Client: My target is ribosomal RNA small subunit methyltransferase A from Bacillota, possibly just one domain of it: MNAEEKAALHPTIANRDVTLHILKAFGLHTSKKLGQNFLIDKGIVDGIVAAADVHAGDRVLEIGPGIGTLTQGLAEAGADVTAVELDKKLPAVLAETLRGYDNVRIVPGDILKVNIPEIM

The starting design is an 87-residue minibinder: DEVIRRLRRSLRFVARLLRRPDGEPRLSNPEGRRLLRASLRREGFRPRLVPPDPDDPRSLVIIPTDPDEPRLVFIIILSGGRFFFFQ

In silico complex, binder last:
Amino acid sequence: MNAEEKAALHPTIANRDVTLHILKAFGLHTSKKLGQNFLIDKGIVDGIVAAADVHAGDRVLEIGPGIGTLTQGLAEAGADVTAVELDKKLPAVLAETLRGYDNVRIVPGDILKVNIPEIM
Amino acid sequence: DEVIRRLRRSLRFVARLLRRPDGEPRLSNPEGRRLLRASLRREGFRPRLVPPDPDDPRSLVIIPTDPDEPRLVFIIILSGGRFFFFQ
Repeated sequence: MNAEEKAALHPTIANRDVTLHILKAFGLHTSKKLGQNFLIDKGIVDGIVAAADVHAGDRVLEIGPGIGTLTQGLAEAGADVTAVELDKKLPAVLAETLRGYDNVRIVPGDILKVNIPEIM
Repeated sequence: DEVIRRLRRSLRFVARLLRRPDGEPRLSNPEGRRLLRASLRREGFRPRLVPPDPDDPRSLVIIPTDPDEPRLVFIIILSGGRFFFFQ
């Protein structure tokens, strides 16, 4: 999938309206403190990617991806991302929010226990 | 997977220290974050809060300090309040 097709299917998740749409579409309850519970500011996502000094081909293990907000930023930077998510409801959400990113793998489970056989 | 084992050792250590008899502490707790960062440093990582604002941390970026190890970056999301310690 080329960059233009990815953009049409995958709006930037680090956005208040996009985040609310995703939460509503999957029946996830939101609180009045949306910004405290979700990364709704792309500047913050970009800052994390920059602080991690992520380059194309780098391997990243993300713990607690939520609905995939930072995961998208990492994938767009070209990282090979493995994301471990404890909440059993979220892998189905992540399969949709991150559809089309071939450099992202979601591992459901507890980081303390799950088998992650392809971490580098 | 030695890097993963070292990371898990720190996470298990902090999970045991943060668990209370009447409740479960969370990484939203500044003391818990301090303990995790200290443990990670002992295991050969360089943990950083990003942004560095101690009142509203969003992630913990963790990079191995050994230049000879394969580069693997670990990022723990601190917003949302749902962590492996609280299943």

How does it sit?

Consultant: Its third strand pairs with a target strand, with binder V73, I75 and I77 making backbone hydrogen bonds to target R59, L61 and I63. Its first helix lies against target I111 and L112, while binder R71 forms a salt bridge with target D58. All structures and binding effects here are computed, not measured, and may be mistaken.

Client: Call the best design so far the template. Binder I77 rests against target E62, G64 and L70. Does the I77W candidate lose affinity?

Consultant: Yes, predicted affinity is lost. W77 meets target L39 instead, and the backbone bond to target I63 disappears. Binder I75 also loses target I48 and L70, suggesting that the bulky ring disturbs the strand's fit.

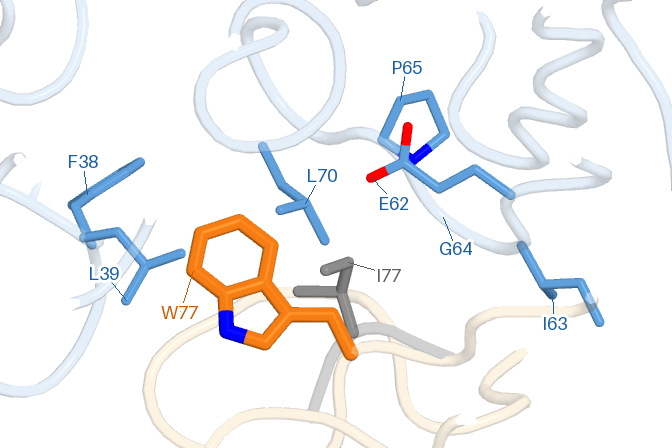
I77W near target L39, I63 and L70, with the old side chain gray, the new one orange and target residues blue. In every panel, a dashed line is a polar contact in that particular model; the text goes by what most predictions agree on, which may be fewer bonds.

Client: Binder V50 contacts target I48 and A51, and binder I63 grazes target A52. How would V50P with I63A change engagement?

Consultant: It greatly weakens predicted engagement, and no reliable pose emerges. Proline may disrupt the first strand, and alanine may leave a gap beside the second, but their effects cannot be separated.

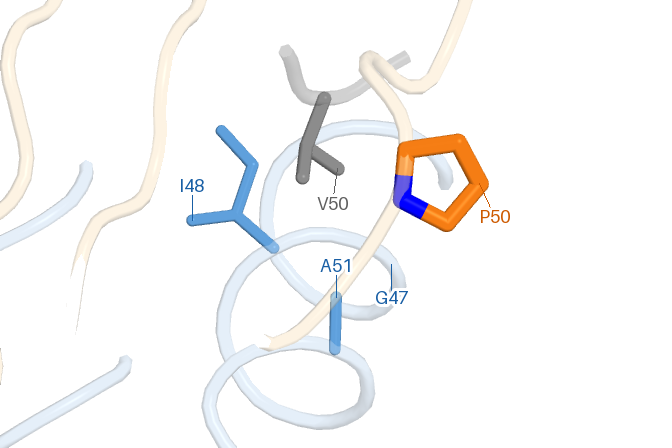
V50P, laid onto the earlier pose, near target G47, I48 and A51.

Client: Binder loop residue P52 has no steady target contact. Is P52T deleterious to binding?

Consultant: Yes, severely so in the prediction. T52 reaches target L39 and I44, but the pose shifts and binder R58 loses target G35 and I44. Proline's rigidity may help position this loop.

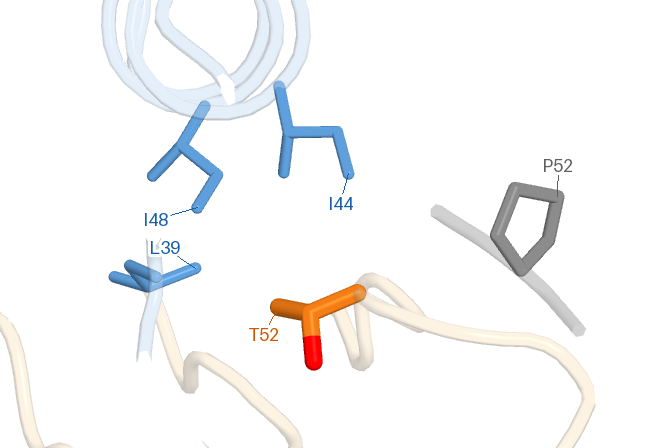
P52T near target L39, I44 and I48, with the old binder laid onto the new pose.

Client: Back to binder I63, which skims target A52. Is the interaction likely to be reinforced by I63L?

Consultant: No, it is predicted to be undermined. L63 only brushes target A51 and A52, so the contacts explain little. Isoleucine, branched near the backbone, may suit the strand better.

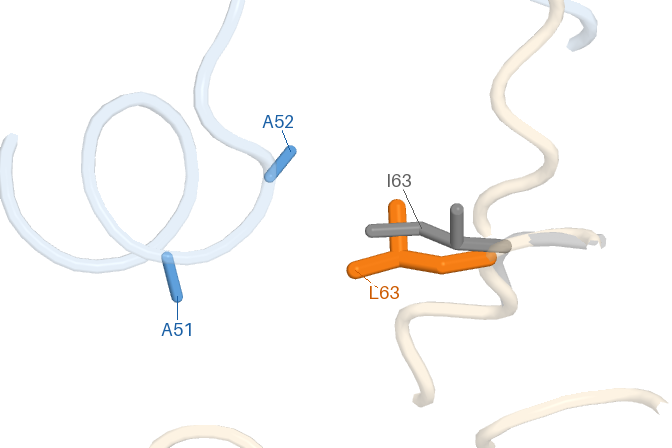
I63L beside target A51 and A52.

Client: Binder loop residue F83 lightly touches target L86. Does the F83E candidate retain less affinity than the template?

Consultant: No, it is predicted to hold more, and becomes the template. E83 has no steady target contact, and binder G80 loses its backbone bond to target N37, so contacts don't explain the gain. A charged side chain may suit an exposed spot better than an underused aromatic ring.

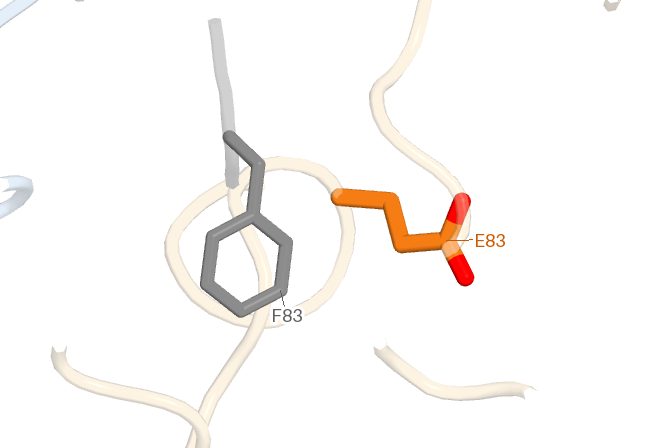
F83E, with the old binder laid onto the new pose.

Client: Binder R71 bonds to the backbone of target A52 and D53 besides pairing with D58, and the binder's terminal Q87 grazes target H29. How should R71H with Q87S rank against the template?

Consultant: Far below it in predicted binding. In a shifted pose, H71 makes a backbone bond with target R59, and S87 meets target G27 and H29. The salt bridge is gone, as are helix bonds to target I111 and L112. Those losses may matter, though either change could be responsible.

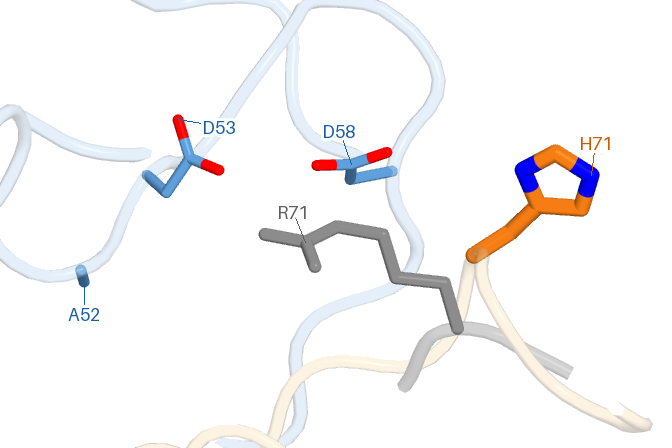
R71H near target A52, D53 and D58.

Client: V14, in the binder's first helix, makes no lasting target contact. Does the V14I candidate lose affinity?

Consultant: Yes, a large loss is predicted. I14 makes none either, so the interface offers no explanation. The extra methyl group might crowd the binder's own fold.

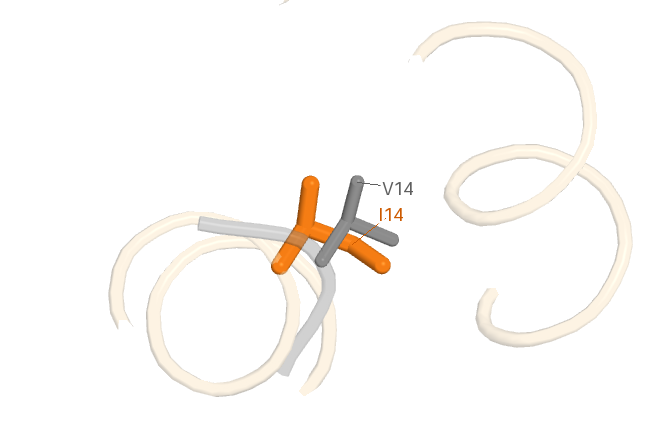
V14I in the binder.

Client: In the binder's closing loop, G80 brushes target Q36 and N37, and F85 brushes target H29. How would G80S with F85V change engagement?

Consultant: It sharply weakens modelled engagement. S80 grazes target N37 and L39, and V85 hydrogen-bonds to target H29. Salt bridges appear elsewhere, but binder P51 and R58 leave target I44, and binder I75 leaves target I48. The new polar contacts may not repay that lost packing.

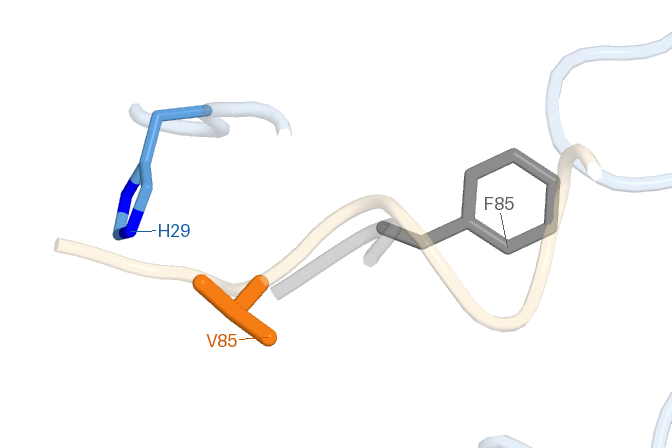
F85V beside target H29, with the old binder laid onto the new pose.

Client: R48, in the binder's first strand, leans on target A51 and bonds to its backbone, while binder R82 has no steady partner. Are R48F and R82Q likely to reinforce the interaction?

Consultant: No, the prediction leaves it about as is, and the template stays. F48 still touches target A51, without the hydrogen bond, and Q82 remains free. That bond may be dispensable, or offset by gains such as a salt bridge from binder E83 to target K32.

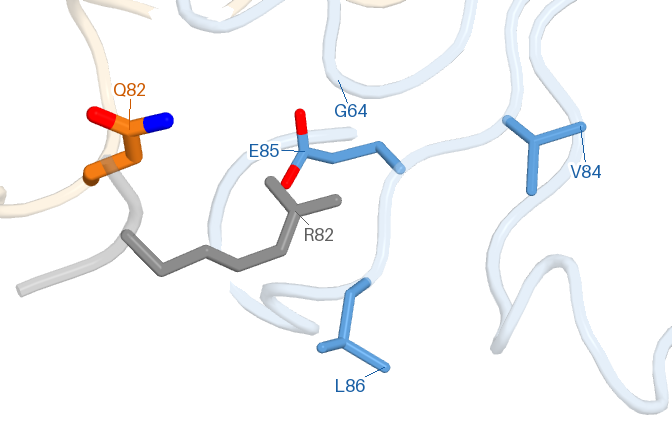
R82Q near target G64, V84, E85 and L86.

Client: Binder F85 skims target H29, and its neighbor F86 rests on target L28. Does the candidate with F85D and F86Y retain less affinity?

Consultant: Yes, far less is expected. D85 makes a backbone bond with target H29, and Y86 touches target L28 and K89. However, binder I75 loses target I48 and L70, so the more polar tail may settle at the strand's expense.

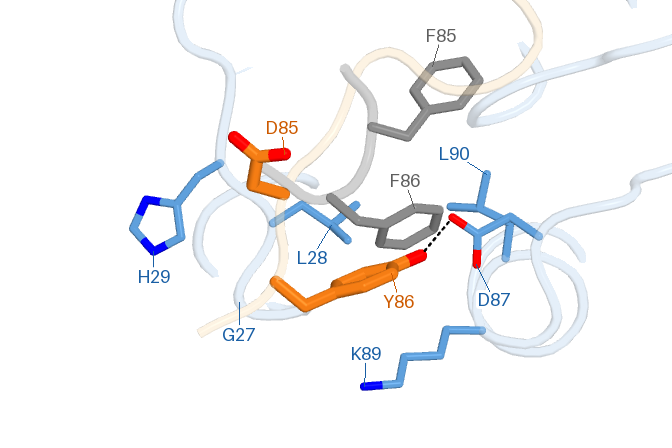
F85D and F86Y near target L28, H29 and K89, with the old binder laid onto the new pose.

Client: Binder R71 holds target A52, D53 and D58. How should R71H alone rank against the template?

Consultant: Far below it in computed binding. H71 has no stable target contact, the pose shifts, and binder L11 loses target L112. This change is thus harmful even without Q87S, probably because histidine is shorter and mostly uncharged, a poor partner for target D58.

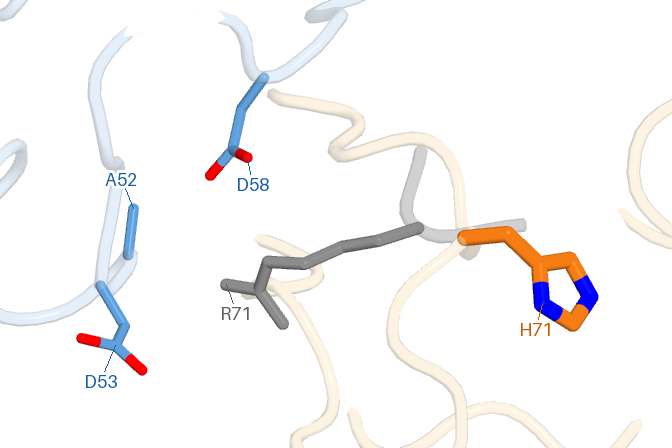
R71H alone, near target A52, D53 and D58.

Client: Binder I4 contacts target I116, and binder F86 contacts target L28. Does the candidate with I4P and F86L lose affinity?

Consultant: Yes, predicted affinity falls steeply. Neither new residue keeps a steady contact, and binder R8 and R12 lose their bonds to the backbone of target I111 and L112. Proline may unsettle the helix, though losing the aromatic ring could also matter.

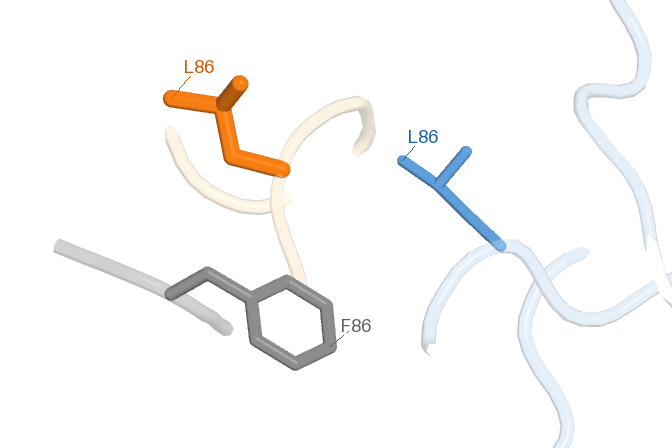
F86L near target L86, with the old binder laid onto the new pose.

Client: P64, in the binder's second strand, has no regular target contact, and binder loop residue F84 now only grazes target H29. Does P64L with F84G cost affinity?

Consultant: No, it gains predicted affinity and becomes the template. L64 stays off the target, while G84 brushes target G64, E85 and L86. The pose shifts, bringing binder I4, L11 and P52 against target P117, I63 and F38 respectively, although helix bonds to target I111 and L112 are lost. Leucine may regularize the strand and glycine may let the tail turn, but neither is tested alone.

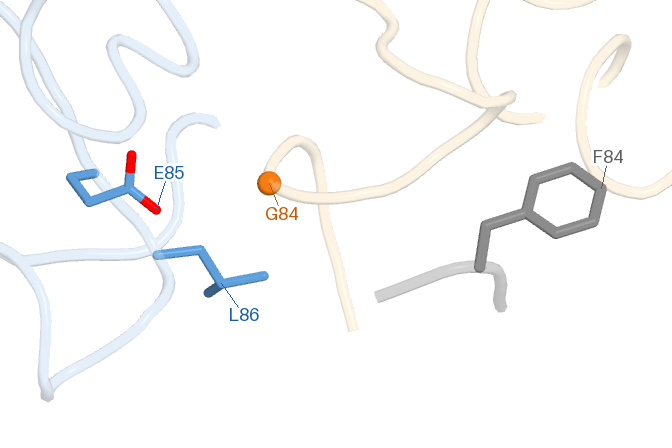
F84G near target E85 and L86, with the old binder laid onto the new pose.

Client: R37, in the binder's second helix, has no steady partner on the target. How would R37K change engagement?

Consultant: It leaves predicted engagement about unchanged and is not kept. K37 finds no partner either, and binder I76 loses target I63. Keeping the positive charge away from the interface probably makes this a mild swap.

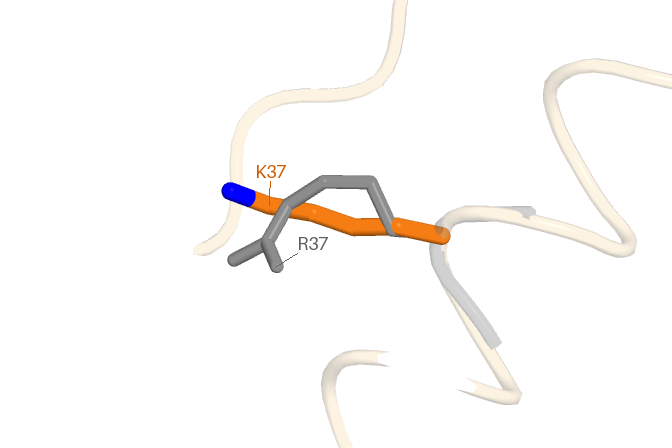
R37K in the binder.

Client: Binder R71 now bonds with target G57, D58 and R59, and F74 in the pairing strand lies against target L61. Is R71W with F74L deleterious?

Consultant: Yes, it is predicted to be. W71 keeps the backbone bond to target R59 and leans on that residue, and L74 still meets target L61. Losing the bond to target G57 and the salt bridge to D58 is a plausible cause, though the smaller leucine may contribute.

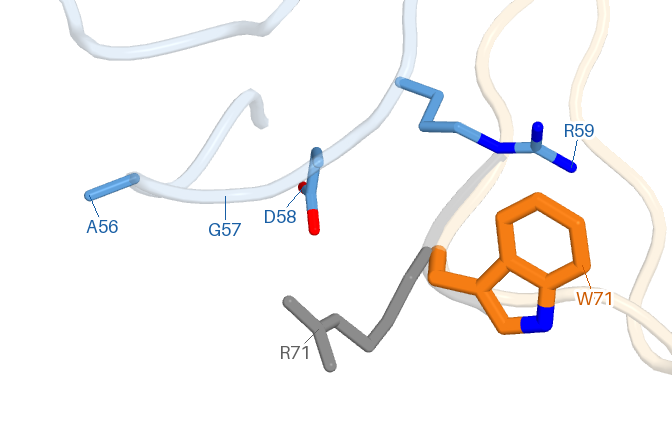
R71W near target A56, G57, D58 and R59.

Client: Binder P52 now touches target F38, and binder F85 sits against target I63 and I111. Are P52H and F85Y likely to reinforce the interaction?

Consultant: No, modelled binding stays about level, so neither is kept. H52 meets target L39, and Y85 meets target G64. Binder L11 regains target L112 while binder F86 loses it, so gains and losses may cancel.

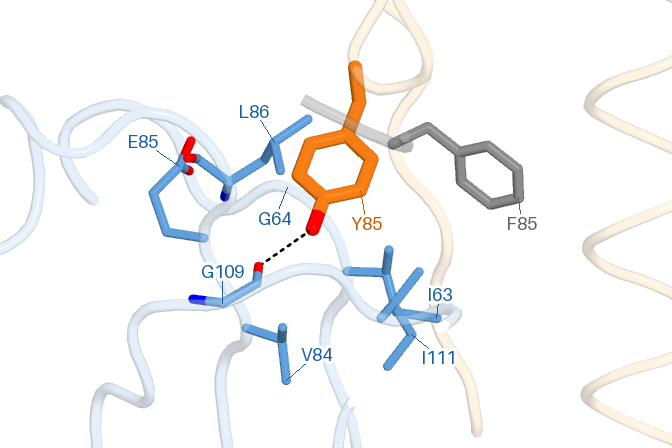
F85Y near target I63, G64 and I111.

Client: Binder helix residue L7 just reaches target L61 and I116, and binder strand residue L72 lies along target R59. Does the candidate with L7Y and L72N retain less affinity?

Consultant: Yes, much less is predicted. Y7 makes fuller contact with target L61 and I116, and N72 hydrogen-bonds to target R59. Yet binder I76 loses target I63, and binder F85 loses target I111. Tyrosine may crowd this nonpolar patch, or asparagine may weaken the strand.

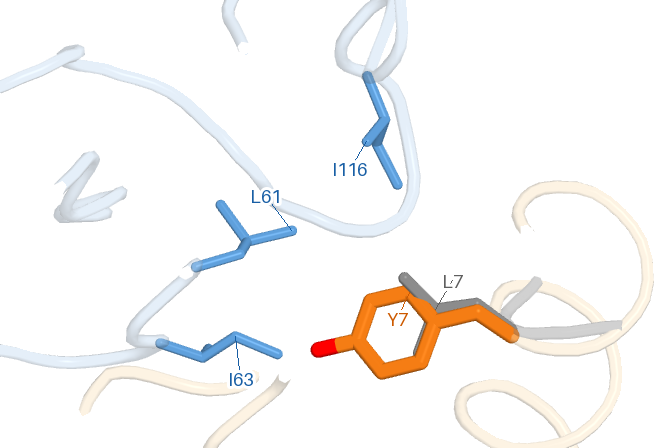
L7Y near target L61, I63 and I116.

Client: Which design is best overall?

Consultant: The one carrying P64L, F83E and F84G. Its predicted binding is far better than the starting design's, and its interface is modelled with confidence: DEVIRRLRRSLRFVARLLRRPDGEPRLSNPEGRRLLRASLRREGFRPRLVPPDPDDPRSLVIILTDPDEPRLVFIIILSGGREGFFQ

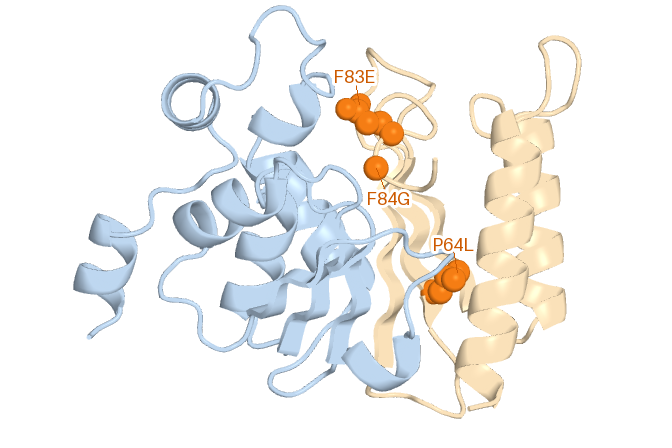
The final complex, with the target pale blue, the binder pale orange and side chains that differ from the start as orange spheres.

Client: What does this target want from a binder?

Consultant: The predictions favor a nonpolar strand at binder positions 72 to 77, paired with the backbone of target R59, L61 and I63. Isoleucine suits binder positions 75 and 77, against target V60, L74 and L70. Just before the strand, they favor arginine at 71, long and charged enough to pair with target D58.

Nonpolar side chains also flank the strand: binder I4 meets target I116 and P117, binder L11 and F85 cover target I63 and I111, and binder F86 meets target L112. In the binder, glutamate is favored at 83, as is leucine at 64 together with glycine at 84.

The predictions argue against tryptophan at 77, histidine at 71, threonine at 52 in the starting design, and even the modest V14I and I63L. Prolines at 4 and 50 are suspect, though each comes with a second change. Added hydrogen bonds seem a poor trade when the strand's nonpolar packing is lost.